# Reading a Nanobody Interface on a Zinc Ribbon Protein

The target is a zinc ribbon domain-containing protein from Eubacteriales, and the binder is a nanobody, a single antibody domain that makes most of its contacts through three loops: CDR1, CDR2 and CDR3. The site poses a mixed chemical problem. Part of it is helical, with greasy side chains lying among polar and positively charged ones. Beside that is a loop region rich in lysine, with a proline, a valine and exposed backbone. A good binder has to bury grease against the helices and still satisfy the polar groups and charges next to them.

Everything here is computational: the structures are models, and a model's judgement of the interface, not an assay, decides each outcome. Whether any of these designs really binds is unknown. Residues are numbered sequentially along each chain.

Target sequence: MDEKEAIERLTDHFRIHYDGRPTPYLDKAVAITMNALHKQIPKKPKNIKTILDFSGRYYTTKGDCPVCNREGLYKSDFYCNKCGQKLDWDFMG

Starting nanobody sequence: QVQLVESGGGLVQPGRSLRLSCAASGYPIYYAAMAWYRQAPGKQRELVASIDPDGNTNYADSVKGRFTISRDNGKNTVYLQMNSLKPEDTAVYYCNVEGLNYWGQGTQVTVSS

Backbone model:
């Protein structure tokens, strides 16, 4: 079961049992939990720059966090180190 | 189950403003990043703006400085204020919960001279 399915199952549970929202006691805890799960769904970085070497061959890739705008992320970063968002660098041809 | 209902679209002249609303039910909008996308005929759906639970916002380069995304957690509603509208902004605008397949039916925005 992946994070998307987990979110959907939790959402269905809240819809059935809480008219779409947990009780006020749980609401903040659920919001924190759901936001953490959403961050595990990969998102494409923005402002992507492919850096080539002198010979025109691939050297590195940089980009910015699509959620918190943290600059200077590299293709080797699986997550934004500021906000914890999982990154998808595999959109490049 | 989860429903997103967009409204506020219309036909306007270039340079005018519109405010779009996305009323959500069955999912609290403060659980995730919320986004506006748009799709013009024959084009792929593109991200316009997003806002996360901490209030961080992102905009497509083509709308920066003209569009503002906001949310009202009490009304469970996301807004898109669209100023200085251009013909290139003509599209169906959709509200979405980022990362999930929850979409509204969209609202048409047409900007014509």
């Amino acid at each position: 079961m992946d994070e998307k399915e987990a979110i959907e199952r939790l959402t269905d549970h809240f819809r059935i049992h809480y008219d779409g929202r947990p009780t006020p006691y749980l609401d903040k805890a659920v919001a924190i939990t759901m936001n953490a799960l959403h961050k595990q769904i990969p998102k494409k970085p923005k402002n992507i720059k492919t850096i080539l070497d002198f010979s025109g061959r691939y050297y590195t890739t940089k980009g910015d966090c699509p959620v918190c705008n943290r600059e200077g992320l590299y293709k080797s970063d699986f997550y934004c180190n500021k906000c914890g968002q999982k990154l998808d660098w595999d959109f490049m041809g | 189950q989860v429903q997103l209902v967009e409204s506020g679209g219309g036909l306007v002249q270039p340079g005018r403003s519109l405010r779009l609303s996305c009323a959500a039910s069955g999912y609290p909008i403060y659980y995730a990043a919320m986004a506006w996308y748009r799709q013009a005929p024959g084009k792929q759906r593109e991200l316009v703006a997003s806002i996360d639970p901490d209030g961080n916002t992102n905009y497509a380069d083509s709308v920066k400085g003209r569009f503002t995304i906001s949310r009202d957690n009490g009304k469970n509603t996301v807004y898109l204020q669209m100023n200085s509208l251009k013909p290139e902004d003509t599209a169906v605008y959709y509200c979405n919960v980022e990362g999930l397949n929850y979409w509204g039916q969209g609202t048409q925005v047409t900007v014509s001279s």

The starting design is the first current lead. Each variant is compared with the lead of the moment and replaces it only if it is predicted to do better.

## CDR1 against the helices

What happens if CDR1 takes Pro28Tyr and Tyr31Trp while CDR2 takes Asp52Phe?

Prediction: this variant is expected to bind about as well as the current lead, which stays in place. In the lead, binder Tyr31 hydrogen-bonds to target Asp27 and packs against Val30, Ala31 and Met34. Trp31 gives up the Asp27 bond but adds packing on Thr11 and Phe14. Tyr28 gains contacts with Gly20 and Arg21, and Phe52 still packs on Val67. Elsewhere, the contact between binder Asn56 and Cys68 and the backbone bond from Thr57 to Asn69 disappear. Gains and losses may simply offset each other.

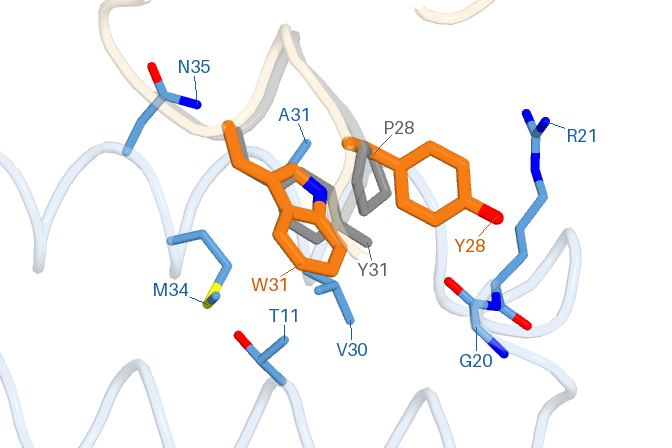
Close-up of Tyr31Trp and Pro28Tyr near target residues Thr11, Gly20, Arg21, Val30, Ala31, Met34 and Asn35, with the old side chains in gray, the new ones in orange and the target's residues in blue. These views use one predicted model apiece and draw its polar contacts as dashes; the discussion ignores those that don't recur across predictions.

How does the interface respond to Ala33Val in CDR1 and Leu100Ala in CDR3?

Prediction: the pair is predicted to impair binding, and the lead is unchanged. Binder Leu100 packs on the target's Lys4, Ile7 and His38, while Ala33 only grazes Lys43. The variant has no reliable modelled placement, so its new contacts can't be read. One likely factor is that alanine is too small to replace leucine's greasy surface, though the two mutations are not separated.

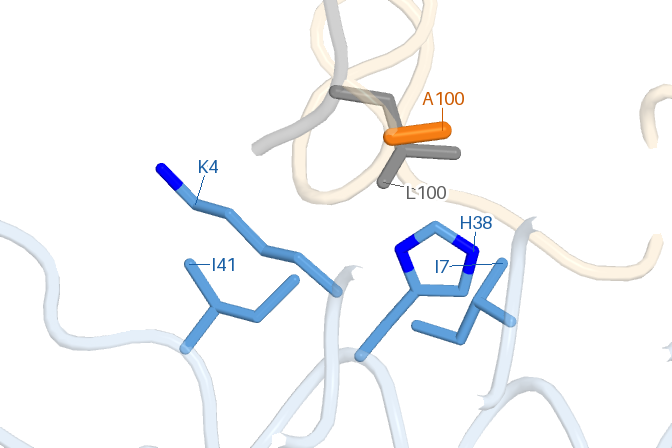
Leu100Ala, laid onto the earlier design's pose, near target residues Lys4, Ile7, His38 and Ile41.

What if Ala32Arg in CDR1 is paired with Ser50Trp in CDR2?

Prediction: this one is expected to be a weaker binder, so the lead carries on. Ala32 rests against target His38, and Ser50 makes only slight contact with Pro66. Both replacements are much larger, and the model can't settle the variant against the target. Bulk at these two positions is a plausible cause, but which mutation matters more is unknown.

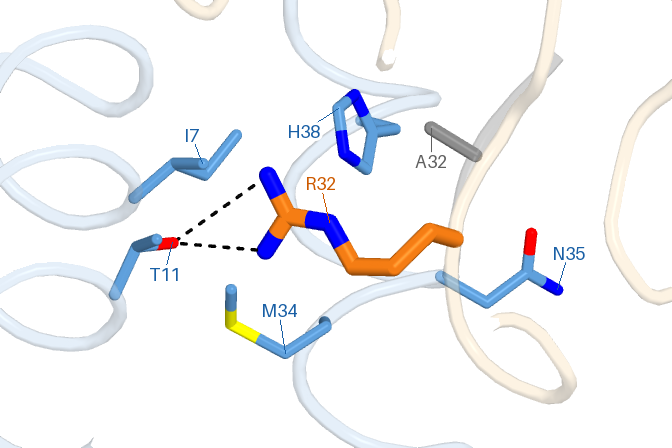
Ala32Arg near target residues Ile7, Thr11, Met34, Asn35 and His38.

## Tyr27, Tyr31 and their neighbors

Can the nanobody take Tyr27Ile, Asn58Thr and Gly99Arg, one mutation in each CDR?

Prediction: the triple variant is predicted to bind less well, and the lead holds. Tyr27 packs on the target's Ile7, Thr11 and Met34 and hydrogen-bonds to His38. Asn58 bonds to Lys46 and, through its side chain, to the backbone of Pro66 and Val67. Gly99 lies lightly against Lys4 and Ile41. No dependable pose emerges for the variant. Arginine probably sits poorly beside the positive charge of Lys4, but the other two mutations could matter as much.

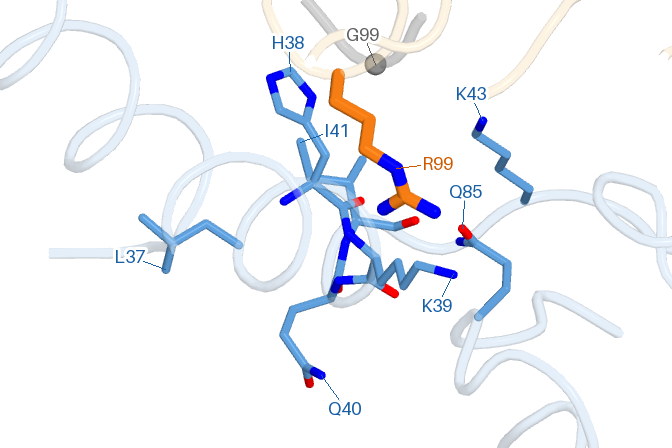
Gly99Arg, laid onto the earlier design's pose, near target residues Leu37, His38, Lys39, Gln40, Ile41, Lys43 and Gln85.

What do Tyr31Phe in CDR1 and Thr57Ala in CDR2 do together?

Prediction: they are expected to weaken binding, leaving the lead as it was. Phe31 lacks the hydroxyl that lets Tyr31 hydrogen-bond to target Asp27, and it doesn't bring the larger ring system of tryptophan; that may be part of the cost. Thr57 reaches target Asn69 through its backbone, so alanine would not remove that bond directly. The variant's own contacts are too uncertain to interpret.

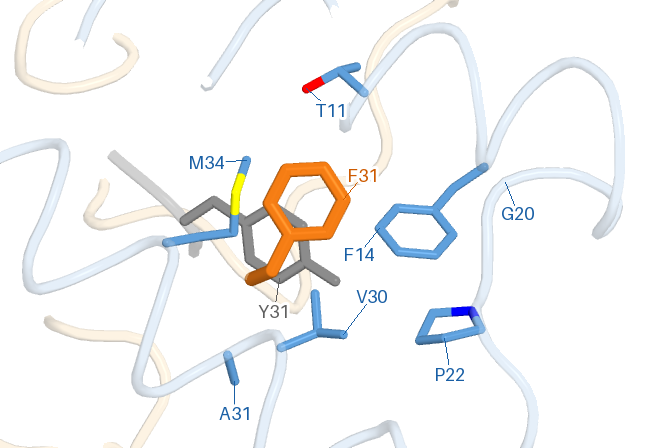
Tyr31Phe near target residues Thr11, Phe14, Gly20, Pro22, Val30, Ala31 and Met34.

How does Tyr27Ile fare when it comes with Tyr31Trp, both in CDR1?

Prediction: no clear change in binding is expected, and the lead remains. Ile27 keeps only the packing on target Thr11, losing Ile7, Met34 and the hydrogen bond to His38. Trp31 makes up ground, packing on Thr11, Phe14, Pro22, Val30, Ala31 and Met34 while keeping its backbone pairing with Asn35. The broad aromatic surface of tryptophan probably compensates for the smaller residue 27.

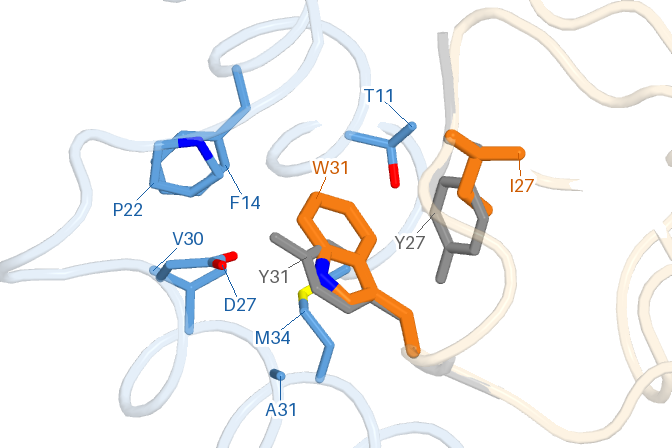
Tyr31Trp and Tyr27Ile near target residues Thr11, Phe14, Pro22, Asp27, Val30, Ala31 and Met34.

What about Ala32Phe in CDR1 with Pro53Asp in CDR2?

Prediction: this variant is predicted to impair binding, so the starting design is still the lead. Ala32 packs on target His38 and Pro53 on Asn35. The model finds no trustworthy arrangement for the replacements. Phenylalanine is far bulkier than alanine, which may be hard to fit beside His38, but aspartate's share can't be judged separately.

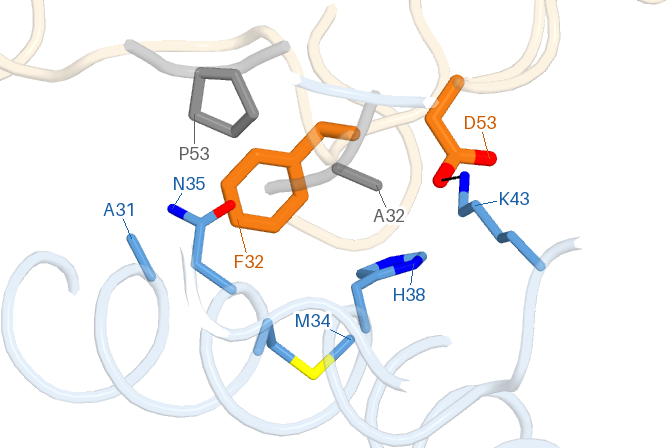
Ala32Phe and Pro53Asp near target residues Ala31, Met34, Asn35, His38 and Lys43.

## The start of CDR1 and the base of CDR2

What if Gly26Phe joins Tyr31Trp in CDR1?

Prediction: the pair is predicted to improve binding and becomes the current lead. Gly26 barely meets the target's Thr11 and Gly20, whereas Phe26 packs on Arg15 and Asp19. Trp31 again covers Thr11, Phe14, Pro22, Val30, Ala31 and Met34, with a backbone bond to Asn35. Tyr27 loses its packing on Met34. The added aromatic surface is a likely reason. Trp31 gave no clear gain in its two earlier combinations, but Phe26 has not been tested alone.

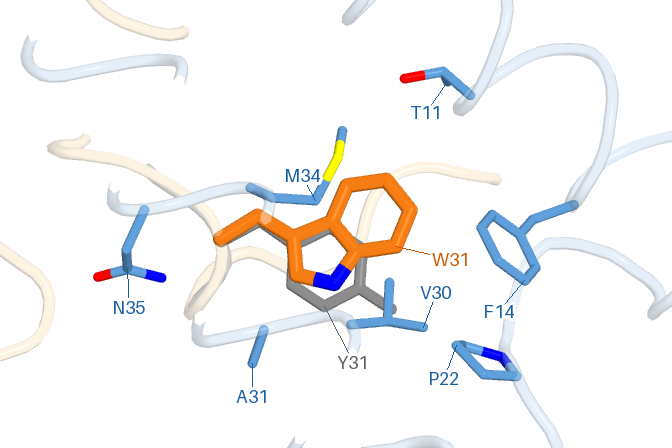
Tyr31Trp near target residues Thr11, Phe14, Pro22, Val30, Ala31, Met34 and Asn35.

Starting from Phe26 and Trp31, what do Tyr30Ser and Ala32Thr in CDR1 do alongside Ser50Leu in CDR2?

Prediction: this is expected to be a far stronger binder, and it takes over as the current lead. Ser30 gives up Tyr30's bonds to target Asp27 and Asn35, keeping only a light touch on Ala31. Thr32 still packs on His38. Leu50 packs on Val67, where Ser50 had no steady contact. Elsewhere, binder Asp54 forms a salt bridge with target Lys39, Asn56 packs on Val67, and Asn58 bonds to the backbone of Cys65. Two contacts with His38, from Tyr27 and Leu100, are lost. Greasy leucine meeting greasy valine is a sensible partial explanation, but the credit belongs to the set.

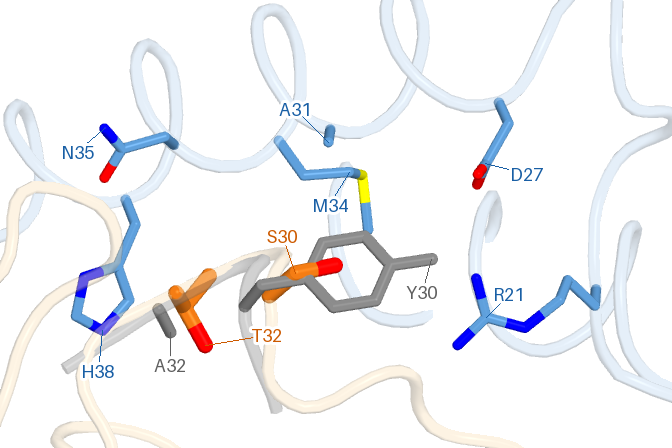
Tyr30Ser and Ala32Thr near target residues Arg21, Asp27, Ala31, Met34, Asn35 and His38.

What happens on returning to the starting residues at two positions, with Trp31Tyr and Leu50Ser?

Prediction: binding is predicted to be far weaker, and the lead stays. Tyr31 keeps Val30, Ala31, Met34 and a backbone bond to Asn35, but loses Trp31's packing on Thr11, Phe14 and Pro22. Ser50 no longer reaches Val67. The Asp54 salt bridge with Lys39 also goes, as does packing by Pro53 on Asn35 and Asn56 on Val67. The regained His38 contacts from Tyr27 and Leu100 don't compensate. Less buried greasy surface is the likely cause, with the two mutations' shares unresolved.

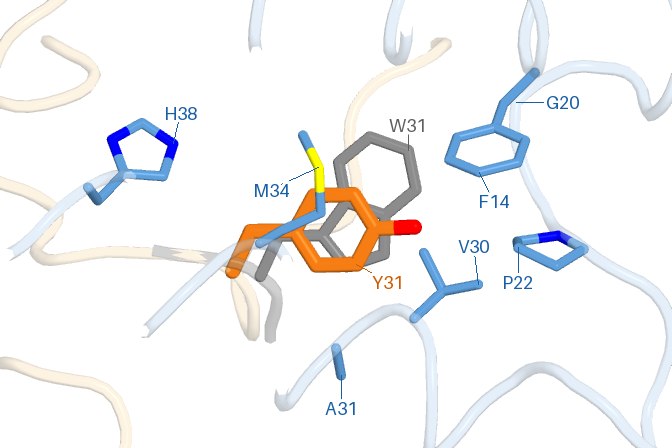
Trp31Tyr near target residues Phe14, Gly20, Pro22, Val30, Ala31, Met34 and His38.

## CDR2 and CDR3 around the lysines

How do Leu50Ile and Tyr59Asn in CDR2 combine with Glu98Lys in CDR3?

Prediction: the combination is expected to bind much more weakly, so the lead is kept. Leu50 packs on target Val67, and Tyr59 makes a backbone bond to Lys46. Glu98 forms a salt bridge with Lys43, packs on Lys43 and His38, and bonds to His38 through its backbone. The variant isn't placed with any confidence. Glu98Lys puts like charges together at Lys43, a probable contributor, though not an isolated one.

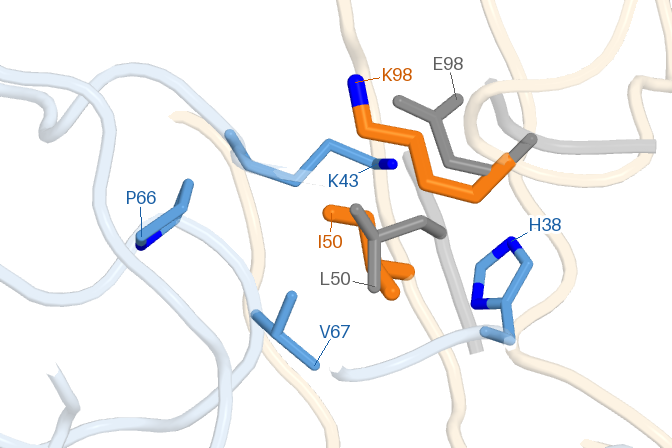
Glu98Lys and Leu50Ile near target residues His38, Lys43, Pro66 and Val67.

What if Pro28Asp in CDR1 meets Thr57Val and Asn58Phe in CDR2?

Prediction: a large loss of binding is predicted, and the lead doesn't move. Asn58 is a hub: it hydrogen-bonds to the target's Lys46 and Asn69, packs on Lys46, Pro66 and Val67, and bonds to the backbone of Cys65 and Pro66. Pro28 only skims Gly20, and Thr57 uses its backbone to reach Asn69. The modelled pose is unreliable. A phenylalanine side chain can't form Asn58's hydrogen bonds, which probably hurts, whatever the other two mutations add.

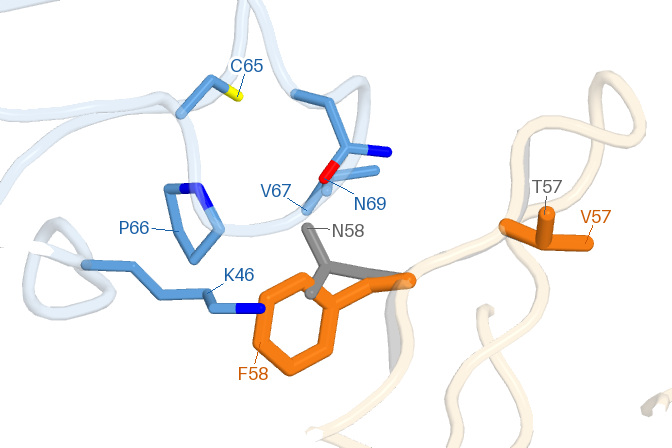
Asn58Phe and Thr57Val, laid onto the earlier design's pose, near target residues Lys46, Cys65, Pro66, Val67 and Asn69.

And if residue 58 stays polar, with Asn58Asp in CDR2 plus Leu100Val and Tyr102Arg in CDR3?

Prediction: this variant too is expected to be a much weaker binder, and the lead stands. Aspartate is close to asparagine in size, but it swaps a neutral amide for a negative charge. That may suit Lys46 yet serve the neighboring polar contacts badly. Leu100 packs on Lys4, and Tyr102 lies loosely by Glu8 and Thr11. With no firm pose and three mutations, the cause stays open.

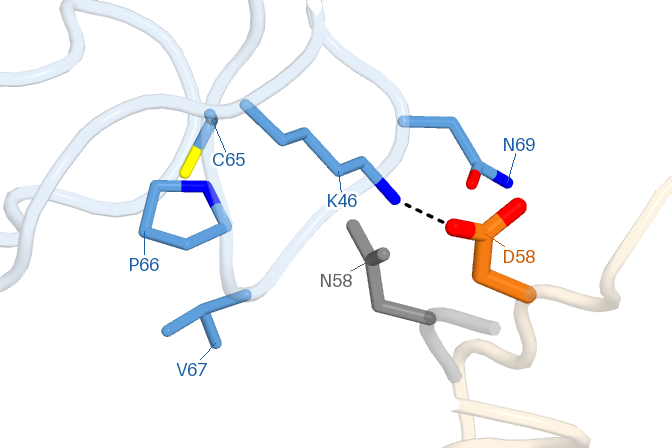
Asn58Asp near target residues Lys46, Cys65, Pro66, Val67 and Asn69.

## Back to CDR1, and the edge of CDR2

What do Tyr27Val and Thr32His do in CDR1?

Prediction: they are predicted to impair binding severely, and the lead is retained. Locally, little seems wrong: Val27 still packs on target Thr11, and His32 both packs on and hydrogen-bonds to His38. The losses are elsewhere. Trp31 drops its packing on Thr11 and its backbone pairing with Asn35, and Leu50 leaves Val67. New contacts appear too, including a bond from Trp31 to Asp27. The contacts alone don't fully explain so large a drop.

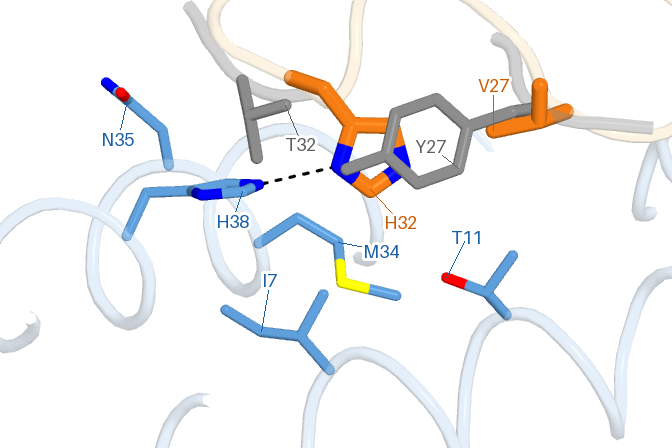
Thr32His and Tyr27Val near target residues Ile7, Thr11, Met34, Asn35 and His38.

Can CDR2 accept Pro53Leu, Thr57Leu and Asn58Gln at once?

Prediction: binding is expected to be far weaker, with no change of lead. Pro53 packs on target Asn35, Thr57 bonds to Asn69 through its backbone, and Asn58 holds its network around Lys46 and Pro66. Glutamine keeps the amide but is longer, so it may not fit where asparagine does. The pose is too uncertain to show this, and the two leucines may contribute.

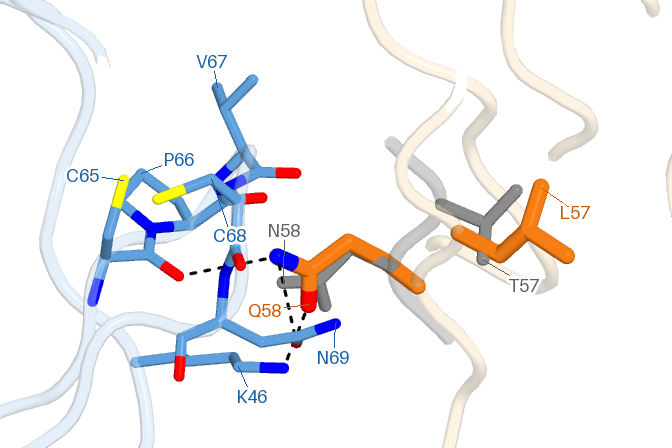
Asn58Gln and Thr57Leu near target residues Lys46, Cys65, Pro66, Val67, Cys68 and Asn69.

How about Pro53Tyr in CDR2 with Asn101Trp in CDR3?

Prediction: this pair is also predicted to bind far less well, so the lead persists. Tyr53 actually gains local packing, touching the target's Ala31, Ile32 and Asn35 where Pro53 met only Asn35. Trp101 finds no steady partner. Meanwhile Asp54 loses its salt bridge with Lys39, Phe26 loses Asp19, and Asn56 loses Val67. The bulkier side chains may disturb these neighbors, and new His38 contacts from Tyr27 and Leu100 don't make up for it.

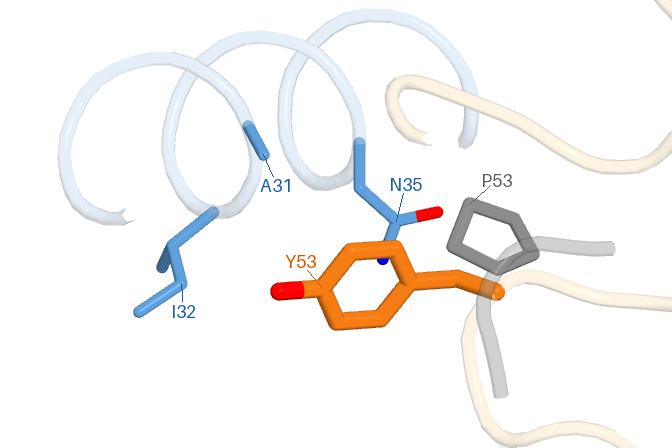
Pro53Tyr near target residues Ala31, Ile32 and Asn35.

What if CDR1 takes Thr32Asp and Ala33Thr?

Prediction: a much weaker binder is expected, and the lead is untouched. Thr32 packs on target His38, and Ala33 brushes the same residue. The variant's placement is not dependable. Asp32 puts a charge where a small neutral side chain had packed, a plausible cost, though Ala33Thr may share the blame.

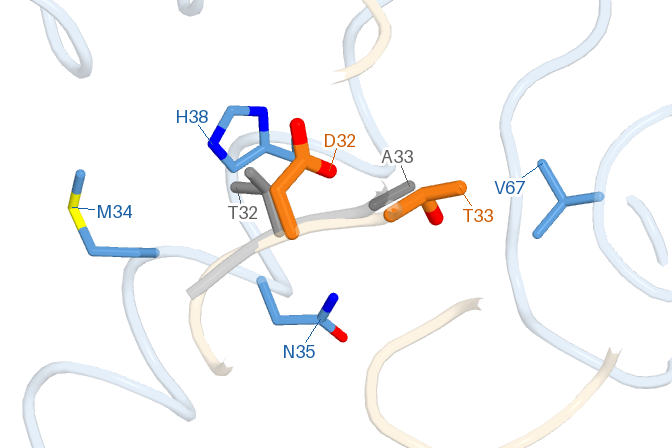
Thr32Asp and Ala33Thr near target residues Met34, Asn35, His38 and Val67.

## The whole interface

The overall best is the lead that carries Gly26Phe, Tyr30Ser, Tyr31Trp, Ala32Thr and Ser50Leu. It is predicted to bind far better than the starting design, with moderate confidence in its modelled interface.

Final nanobody sequence: QVQLVESGGGLVQPGRSLRLSCAASFYPISWTAMAWYRQAPGKQRELVALIDPDGNTNYADSVKGRFTISRDNGKNTVYLQMNSLKPEDTAVYYCNVEGLNYWGQGTQVTVSS

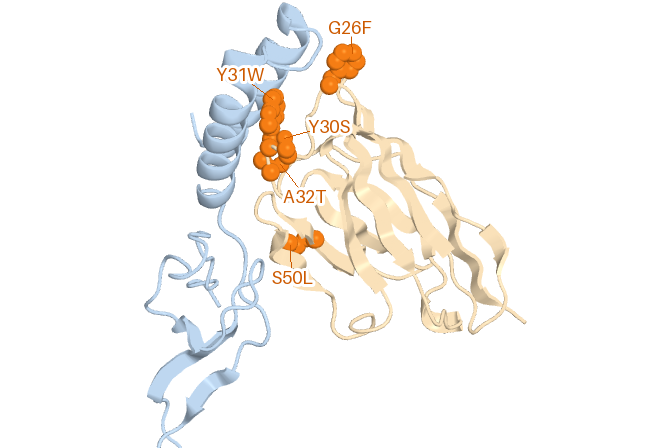
The whole final complex, with the target in pale blue, the binder in pale orange and the side chains that differ from the start as orange spheres.

## What this target wants from a binder

The predictions favor a large aromatic at binder position 31. Tryptophan covers the target's Thr11, Phe14, Pro22, Val30, Ala31 and Met34, and it ranges from neutral to helpful depending on its partners. Phenylalanine at 26 looks useful beside it, though only that pairing was tried. Position 27 is less settled: isoleucine is tolerated in one combination but not in another.

At position 32, next to target His38, a small uncharged side chain is favored. Alanine and threonine appear in leads, while arginine, phenylalanine, histidine and aspartate all appear in weaker variants. At position 50, leucine suits Val67; serine, tryptophan and isoleucine fare worse in their combinations.

Asparagine at 58 looks like the polar anchor of CDR2. Threonine, phenylalanine, aspartate and glutamine all accompany predicted losses, though never alone. Proline at 53 and leucine at 100 also look worth keeping, with the same doubt. Near the target's lysines, the predictions favor acidic partners such as Asp54 and Glu98, and advise against adding positive charge there.

The broadest caution is that local contacts can mislead. Tyr53 and His32 both gain contacts where they sit, yet their variants are predicted to be far weaker as contacts elsewhere fall away.